Q: Which surface of the target, a DUF5666 domain-containing protein from Pseudoalteromonas, does this 65-residue minibinder cover?

Target: MAIPGLIRNFESDTPLPANRFVAADIGDFMATNATGIQSPILGVTEQGTDKKLRVDVVMTQLAPIELGGDFAGGEYAVSDSEGRAIPLDPAAHTEDTEIHVAGKVLEKGDAGTIVDIHIAPFVIIK

Starting binder: SRLTITVTIGDTTITSTTSYAAGLARALAPPGQTPRIRLREDDEEVADEVIREILRQADEIRALL

Modelled complex:
């Protein structure tokens, strides 16, 4: 049993898969794919879009996220090009002026697996 | 060199020379609002250590809440 966080229903112009970061899109309660470190993270999809392109997005507390890279546990995460979690490495982003951090991955995990993230979005602007 | 940290949440902006304000903003931001943490260092590129320190302080503050 998990204590539920804030979960809001959104619309998307395209199908969105489960367990992925999504970004806020233009419009009221609109979501789109997160595509990288500069995507403005809204939260994590629960089950992905339904047939009417509605999607539940977990915006707070814990959500299962698909990993796009290997995590040691206790590391902050950013989005890859497909909305999967990769570890934040400040040195790897010298050309990026904004780092959109999604939260902290709580468990050790390999790329392709699903683990919990503590959702806590913030932006570092350098 | 002097570090300036400007934290913005909605219409509220706080400027500080320490990373504590950034950690506090992360701990207190309402759902759906994303704190924006601007780093500036006089005449120098912002060092990776500053970002790592912000991450460490955020963990410490969250543990207090």

A: The binder's third strand pairs with the target's last strand through backbone hydrogen bonds to Val123 and Ile125. Its helices cover the target's aromatic Tyr76 and Phe122 and a loop around Pro90. Every structure here is modelled, and every effect on binding comes from calculation rather than measurement.

Q: With the starting binder as the running best, what does T34V do?

A: Binder Thr34, in the loop before strand 3, rests on target Pro121 and Phe122. Predicted binding is essentially unchanged. Valine is similar in shape and keeps both partners, suggesting that the hydroxyl adds little here.

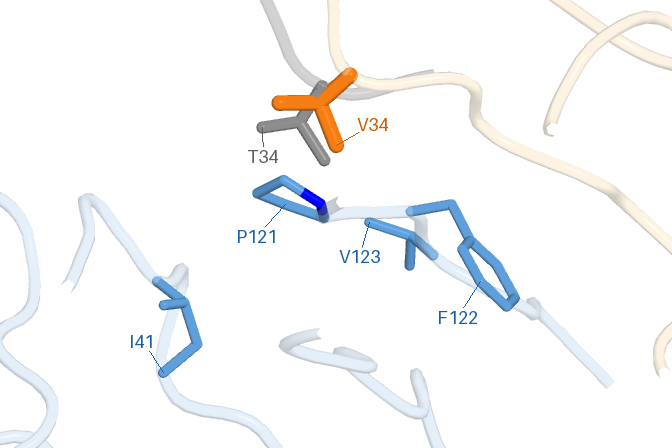
T34V near target Pro121, Phe122 and Val123, with the old side chain gray, the new one orange and target residues blue. In every panel, a dashed line is a polar contact in that particular model; some don't hold up in repeat predictions, and the text doesn't count them.

Q: What about L55I?

A: Leu55, on the binder's second helix, lies against target Tyr76 and Phe122. The substitution is expected to hurt. No reliable placement emerges for this variant; branching nearer the backbone may suit the helix or the rings less well.

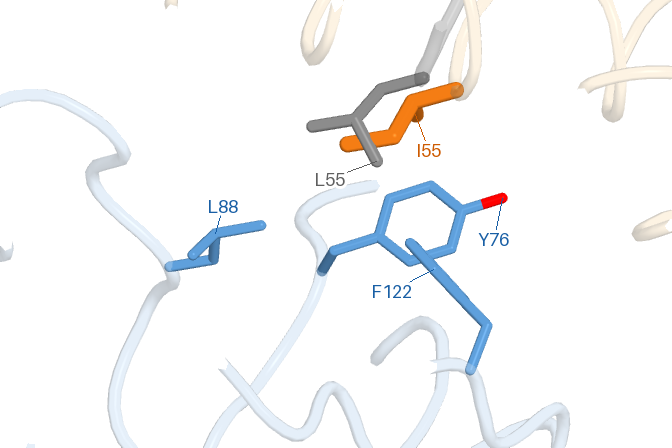
L55I with target Tyr76, Leu88 and Phe122.

Q: And T34K?

A: This replaces the loop threonine beside target Pro121 and Phe122, and predicted binding is sharply reduced. The new contacts are uncertain, but a long, charged side chain probably fits this nonpolar spot poorly.

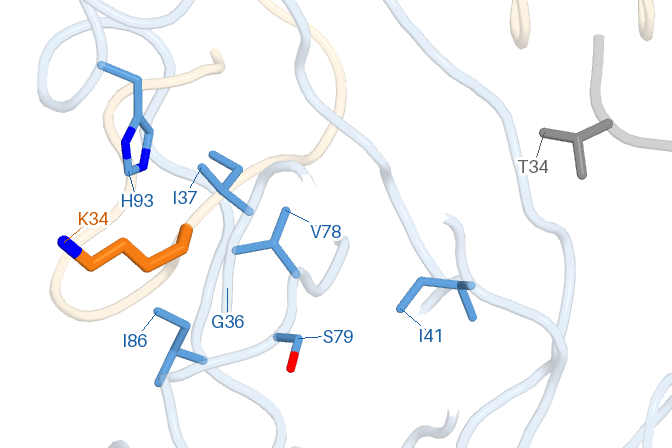
T34K overlaid on the earlier pose, with target residues including Ile37, Ile41 and Val78.

Q: How does P35K+R36K fare?

A: Binder Pro35 touches target Phe122 and shares a backbone hydrogen bond with Val123. Binder Arg36 forms a salt bridge with target Glu98 and contacts Val123 and Ile125. Together the substitutions are expected to hurt badly, and the modelled complex is unreliable. Losing proline may loosen the entry to the strand, though neither change is isolated.

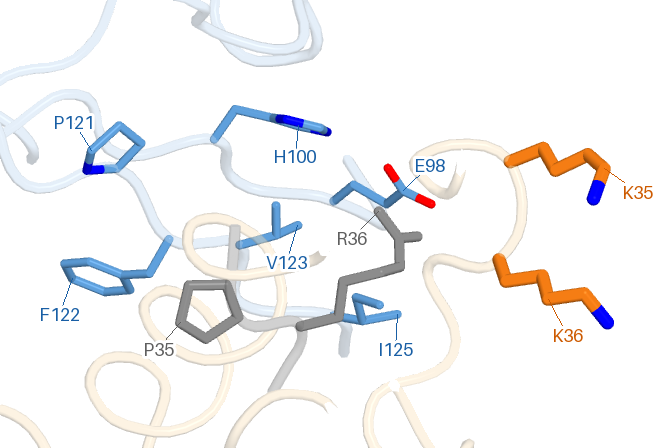
P35K+R36K superimposed on the earlier pose, near target Glu98, Phe122, Val123 and Ile125.

Q: What happens with R36Y?

A: It removes the same strand arginine, with its salt bridge to target Glu98. Predicted binding is improved, making this the running best. Tyrosine lies against target Val123 alone, and binder Leu39 loses contact with target Ile124. The contacts don't explain the gain, although tyrosine's preference for strands may contribute.

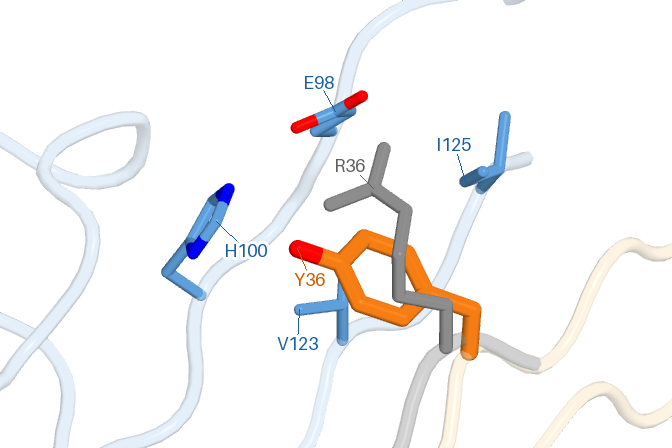
R36Y with target Glu98, His100, Val123 and Ile125.

Q: What does T34V do on top of R36Y?

A: Binder Thr34 still meets target Pro121 and Phe122. This time predicted binding is reduced, so threonine stays. Valine has the same partners, leaving the cause unclear, but the effect of a substitution evidently can depend on the surrounding sequence.

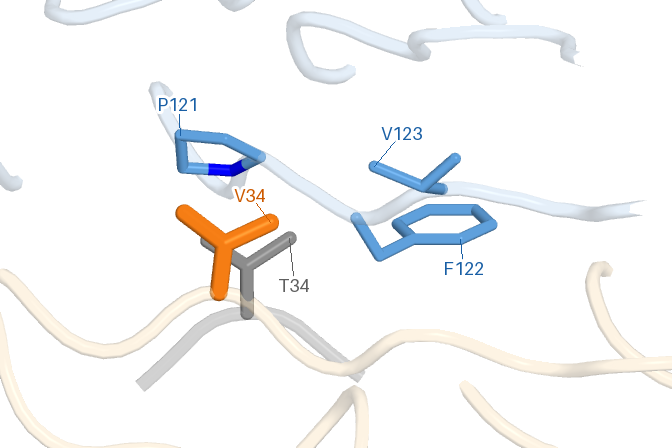
T34V beside target Pro121, Phe122 and Val123.

Q: And I37M?

A: Binder Ile37 is central to the strand pairing, its backbone hydrogen-bonded to target Val123 and Ile125. Predicted binding is greatly reduced, with no dependable arrangement of the chains. Flexible methionine may hold the strand in shape less well than beta-branched isoleucine.

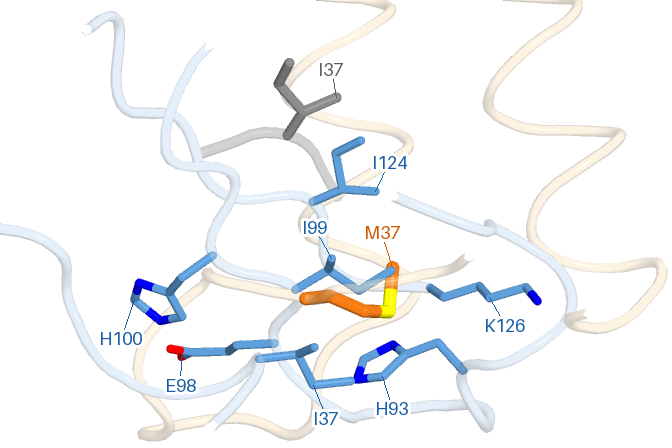
I37M laid onto the earlier pose, with target residues including Ile99, Ile124 and Lys126.

Q: What does D48F do?

A: In the running best, Asp48 on helix 2 touches target Pro90 and Ala91 and forms a salt bridge with Lys126. Phenylalanine is expected to hurt severely. Its placement is uncertain, but it cannot keep the charge pairing and may crowd the target loop.

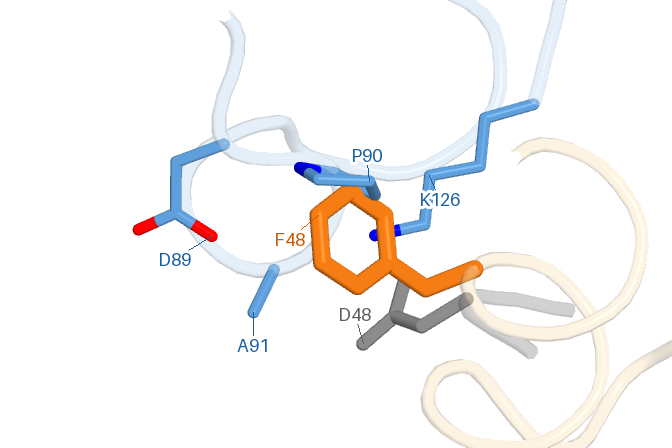
D48F overlaid on the earlier pose, near target Asp89, Pro90, Ala91 and Lys126.

Q: How about R26W?

A: Arg26, on the binder's first helix, leans on target Tyr76 and Phe122. Predicted binding is reduced. Tryptophan keeps both partners and adds target Ala120, hydrogen-bonding to its backbone. Elsewhere, binder Arg62 reaches target His118, while binder Arg52 leaves target Pro90. The bulky ring may shift the binder enough to offset its added contacts.

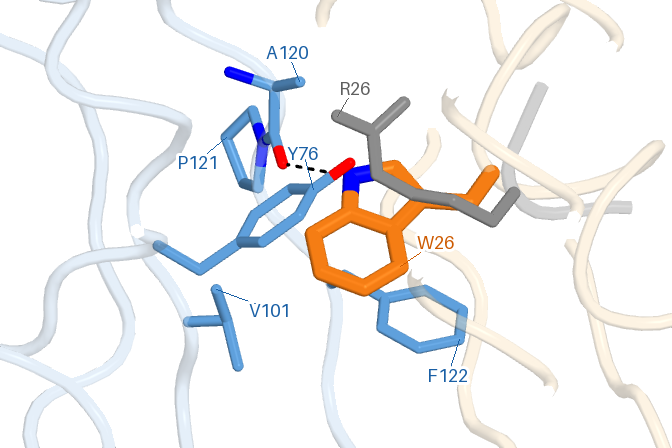
R26W with target Tyr76, Ala120 and Phe122.

Q: What comes of E44D+I51L?

A: Both sit on binder helix 2, Glu44 near the like-charged target Glu95, and Ile51 against target Pro90, Ile124 and Lys126. The pair is expected to hurt. Aspartate only grazes target His93, leucine loses target Lys126, and binder Asp48 leaves target Pro90. Those losses may outweigh a new contact from binder Ile37 to target Ile124 and a salt bridge from binder Arg38 to target Asp96. Neither substitution can be blamed alone.

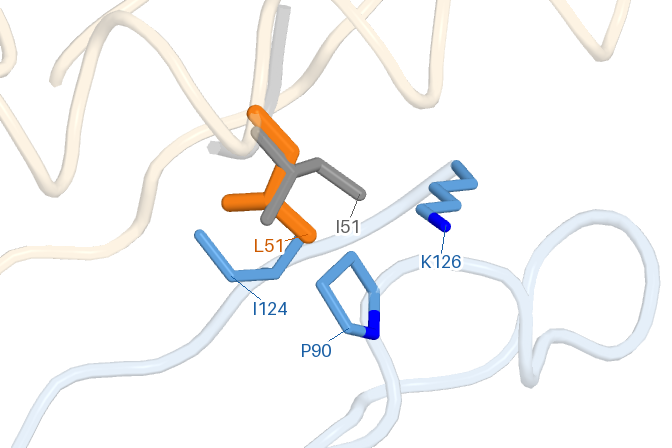
I51L with target Pro90, Ile124 and Lys126.

Q: And R26L?

A: The binder again gives up the arginine against target Tyr76 and Phe122. Predicted binding is greatly improved, and R26L+R36Y becomes the running best. Leucine contacts only Phe122, while binder Arg62 gains a hydrogen bond to target Tyr76 and binder Thr34 loses target Pro121. Given the tryptophan result, a moderately sized nonpolar side chain seems to suit this aromatic surface.

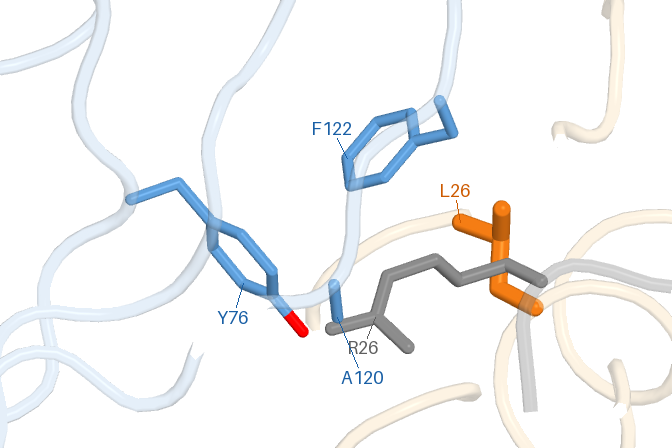
R26L with target Tyr76, Ala120 and Phe122.

Q: What about Q33T?

A: Gln33, in the binder's loop, only brushes target Pro121. Predicted binding stays about level, so glutamine is retained. Threonine is just as peripheral, which probably explains the result, although binder Thr34 regains contact with target Pro121.

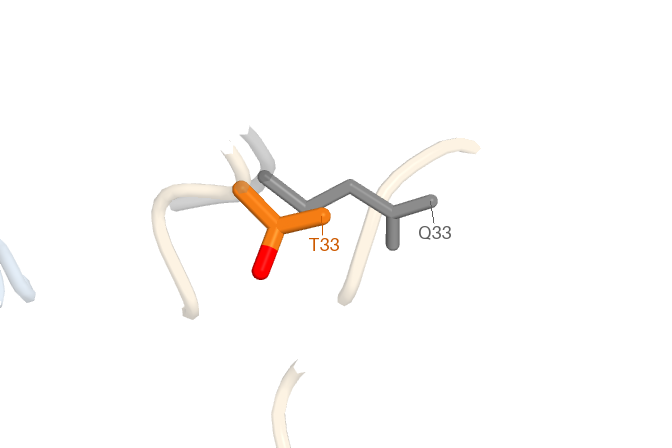
Q33T, with no target residue near enough to be drawn.

Q: How does I51M fare?

A: Binder Ile51 nestles among target Pro90, Ile124 and Lys126. Methionine is expected to hurt. It keeps those partners and reaches target Leu88 and Ile99, and the binder's loop and strand gain contacts too. Binder Glu44 moves clear of target Glu95, but binder Arg52 loses its salt bridge to target Asp89. That loss, or the cost of ordering a flexible side chain, may outweigh the gains.

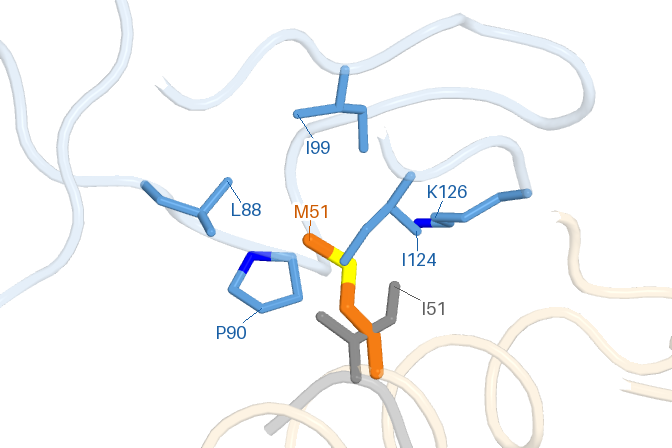
I51M among target Leu88, Pro90, Ile99, Ile124 and Lys126.

Q: What happens with L26I+T34V?

A: Binder Leu26 and Thr34 both rest on target Phe122. Predicted binding is improved, and both substitutions join the running best. Each keeps Phe122, and valine adds target Pro121. Binder Pro31 now meets target Thr60, binder Ile37 meets target Ile124, and binder Glu44 forms a salt bridge with target Lys126. The interface may seat more snugly, but neither change is isolated in this background.

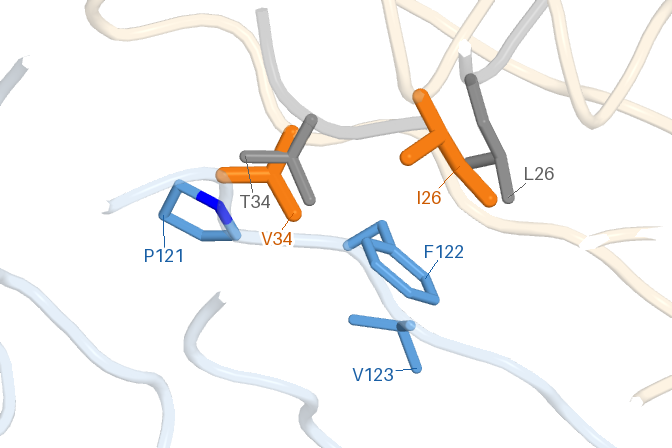
L26I+T34V with target Pro121, Phe122 and Val123.

Q: And P35I?

A: This binder proline sits against target Phe122, with a backbone hydrogen bond to Val123. With isoleucine, predicted binding is reduced. The hydrogen bond survives, but the Phe122 contact goes, and binder Val34 loses both its partners. Binder Arg62 also leaves target His118. Proline's rigidity probably helps position the loop.

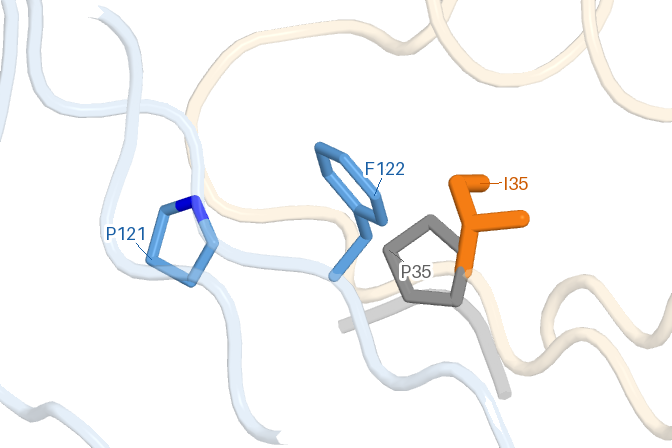
P35I beside target Pro121 and Phe122.

Q: What does L39I do?

A: Leu39, on binder strand 3, pairs with the backbone of target Ile125. Predicted binding is effectively unchanged, and leucine stays. The backbone bond persists, perhaps mattering more than the side chain's shape, though binder Ile37 loses target Ile124 and binder Glu44 loses its salt bridge.

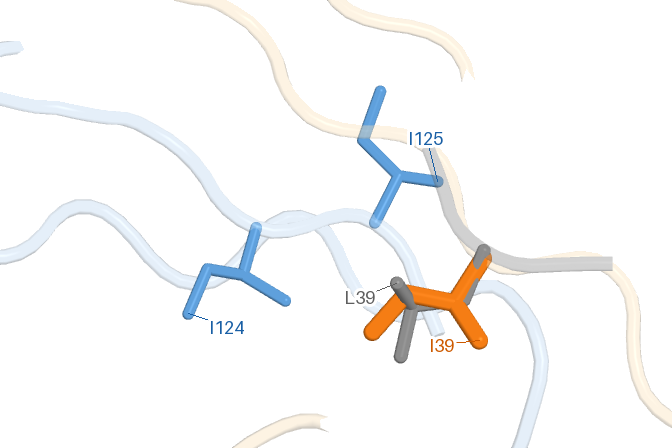
L39I with target Ile124 and Ile125.

Q: How about A58M?

A: Ala58, on binder helix 2, scarcely reaches target Tyr76. The substitution is expected to hurt considerably. Methionine contacts target Tyr76 and Phe122, and binder Ile37 also reaches Phe122, but the binder loses touch with target Thr60 and His118. The extra bulk may act as a wedge.

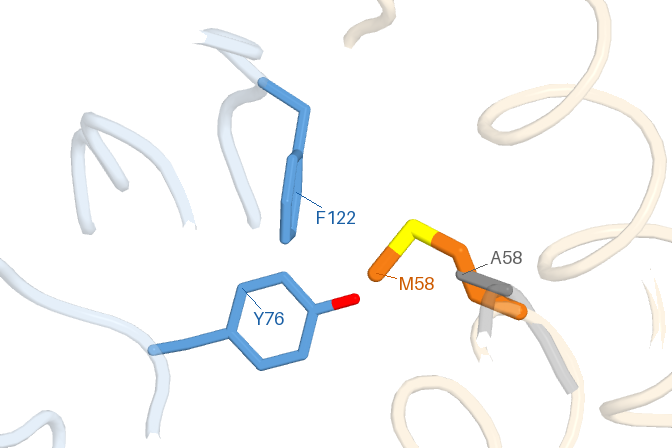
A58M with target Tyr76 and Phe122.

Q: And V34E+P35D?

A: Binder Val34 and Pro35 together cover target Pro121 and Phe122, beside the backbone bond to Val123. Predicted binding is strongly reduced, and no trustworthy placement emerges. Acidic side chains on a nonpolar patch and the loss of proline are both plausible causes, which this variant cannot separate.

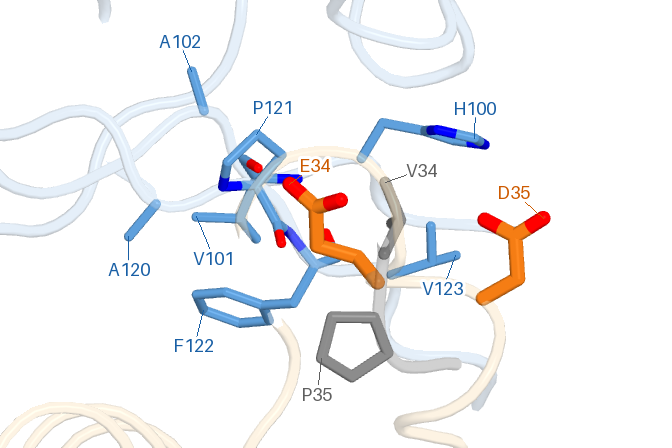
V34E+P35D superimposed on the earlier pose, with target residues including Pro121, Phe122 and Val123.

Q: Which design ranks highest overall?

A: The one carrying R26I+T34V+R36Y. Its modelled interface is confident, and predicted binding is greatly improved over the start.

Its sequence: SRLTITVTIGDTTITSTTSYAAGLAIALAPPGQVPYIRLREDDEEVADEVIREILRQADEIRALL

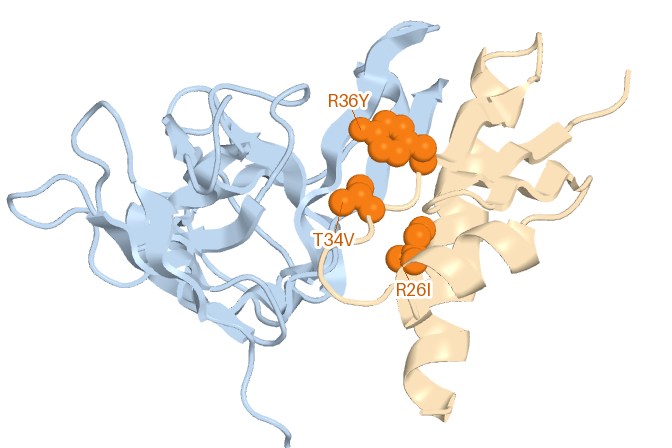
The final complex, with the target pale blue, the binder pale orange and the side chains of R26I+T34V+R36Y as orange spheres.

Q: What does this target want from a binder?

A: The predictions favor a paired strand flanked by closely fitting nonpolar side chains. Binder Pro35, Ile37 and Leu39 supply the backbone bonds to target Val123 and Ile125. Tyrosine is preferred to arginine at binder position 36, and position 39 accepts isoleucine. Around target Phe122, they favor binder Pro35, Leu55 and a medium aliphatic residue at 26, ranking highest with Ile26 alongside Val34.

On helix 2, the favored binder keeps Ile51 against target Pro90 and Ile124, and Asp48 paired with target Lys126. Binder Asp59 and Arg62 hydrogen-bond to target Tyr76, and Asp59 pairs with target Lys104, though no variant probes either.

The predictions argue against charged residues in the binder's loop at 34 and 35, large side chains at 26, 48 or 58, and methionine in place of isoleucine at 37 or 51. Fit appears to matter more than reach, since several variants touch more of the target yet have reduced predicted binding.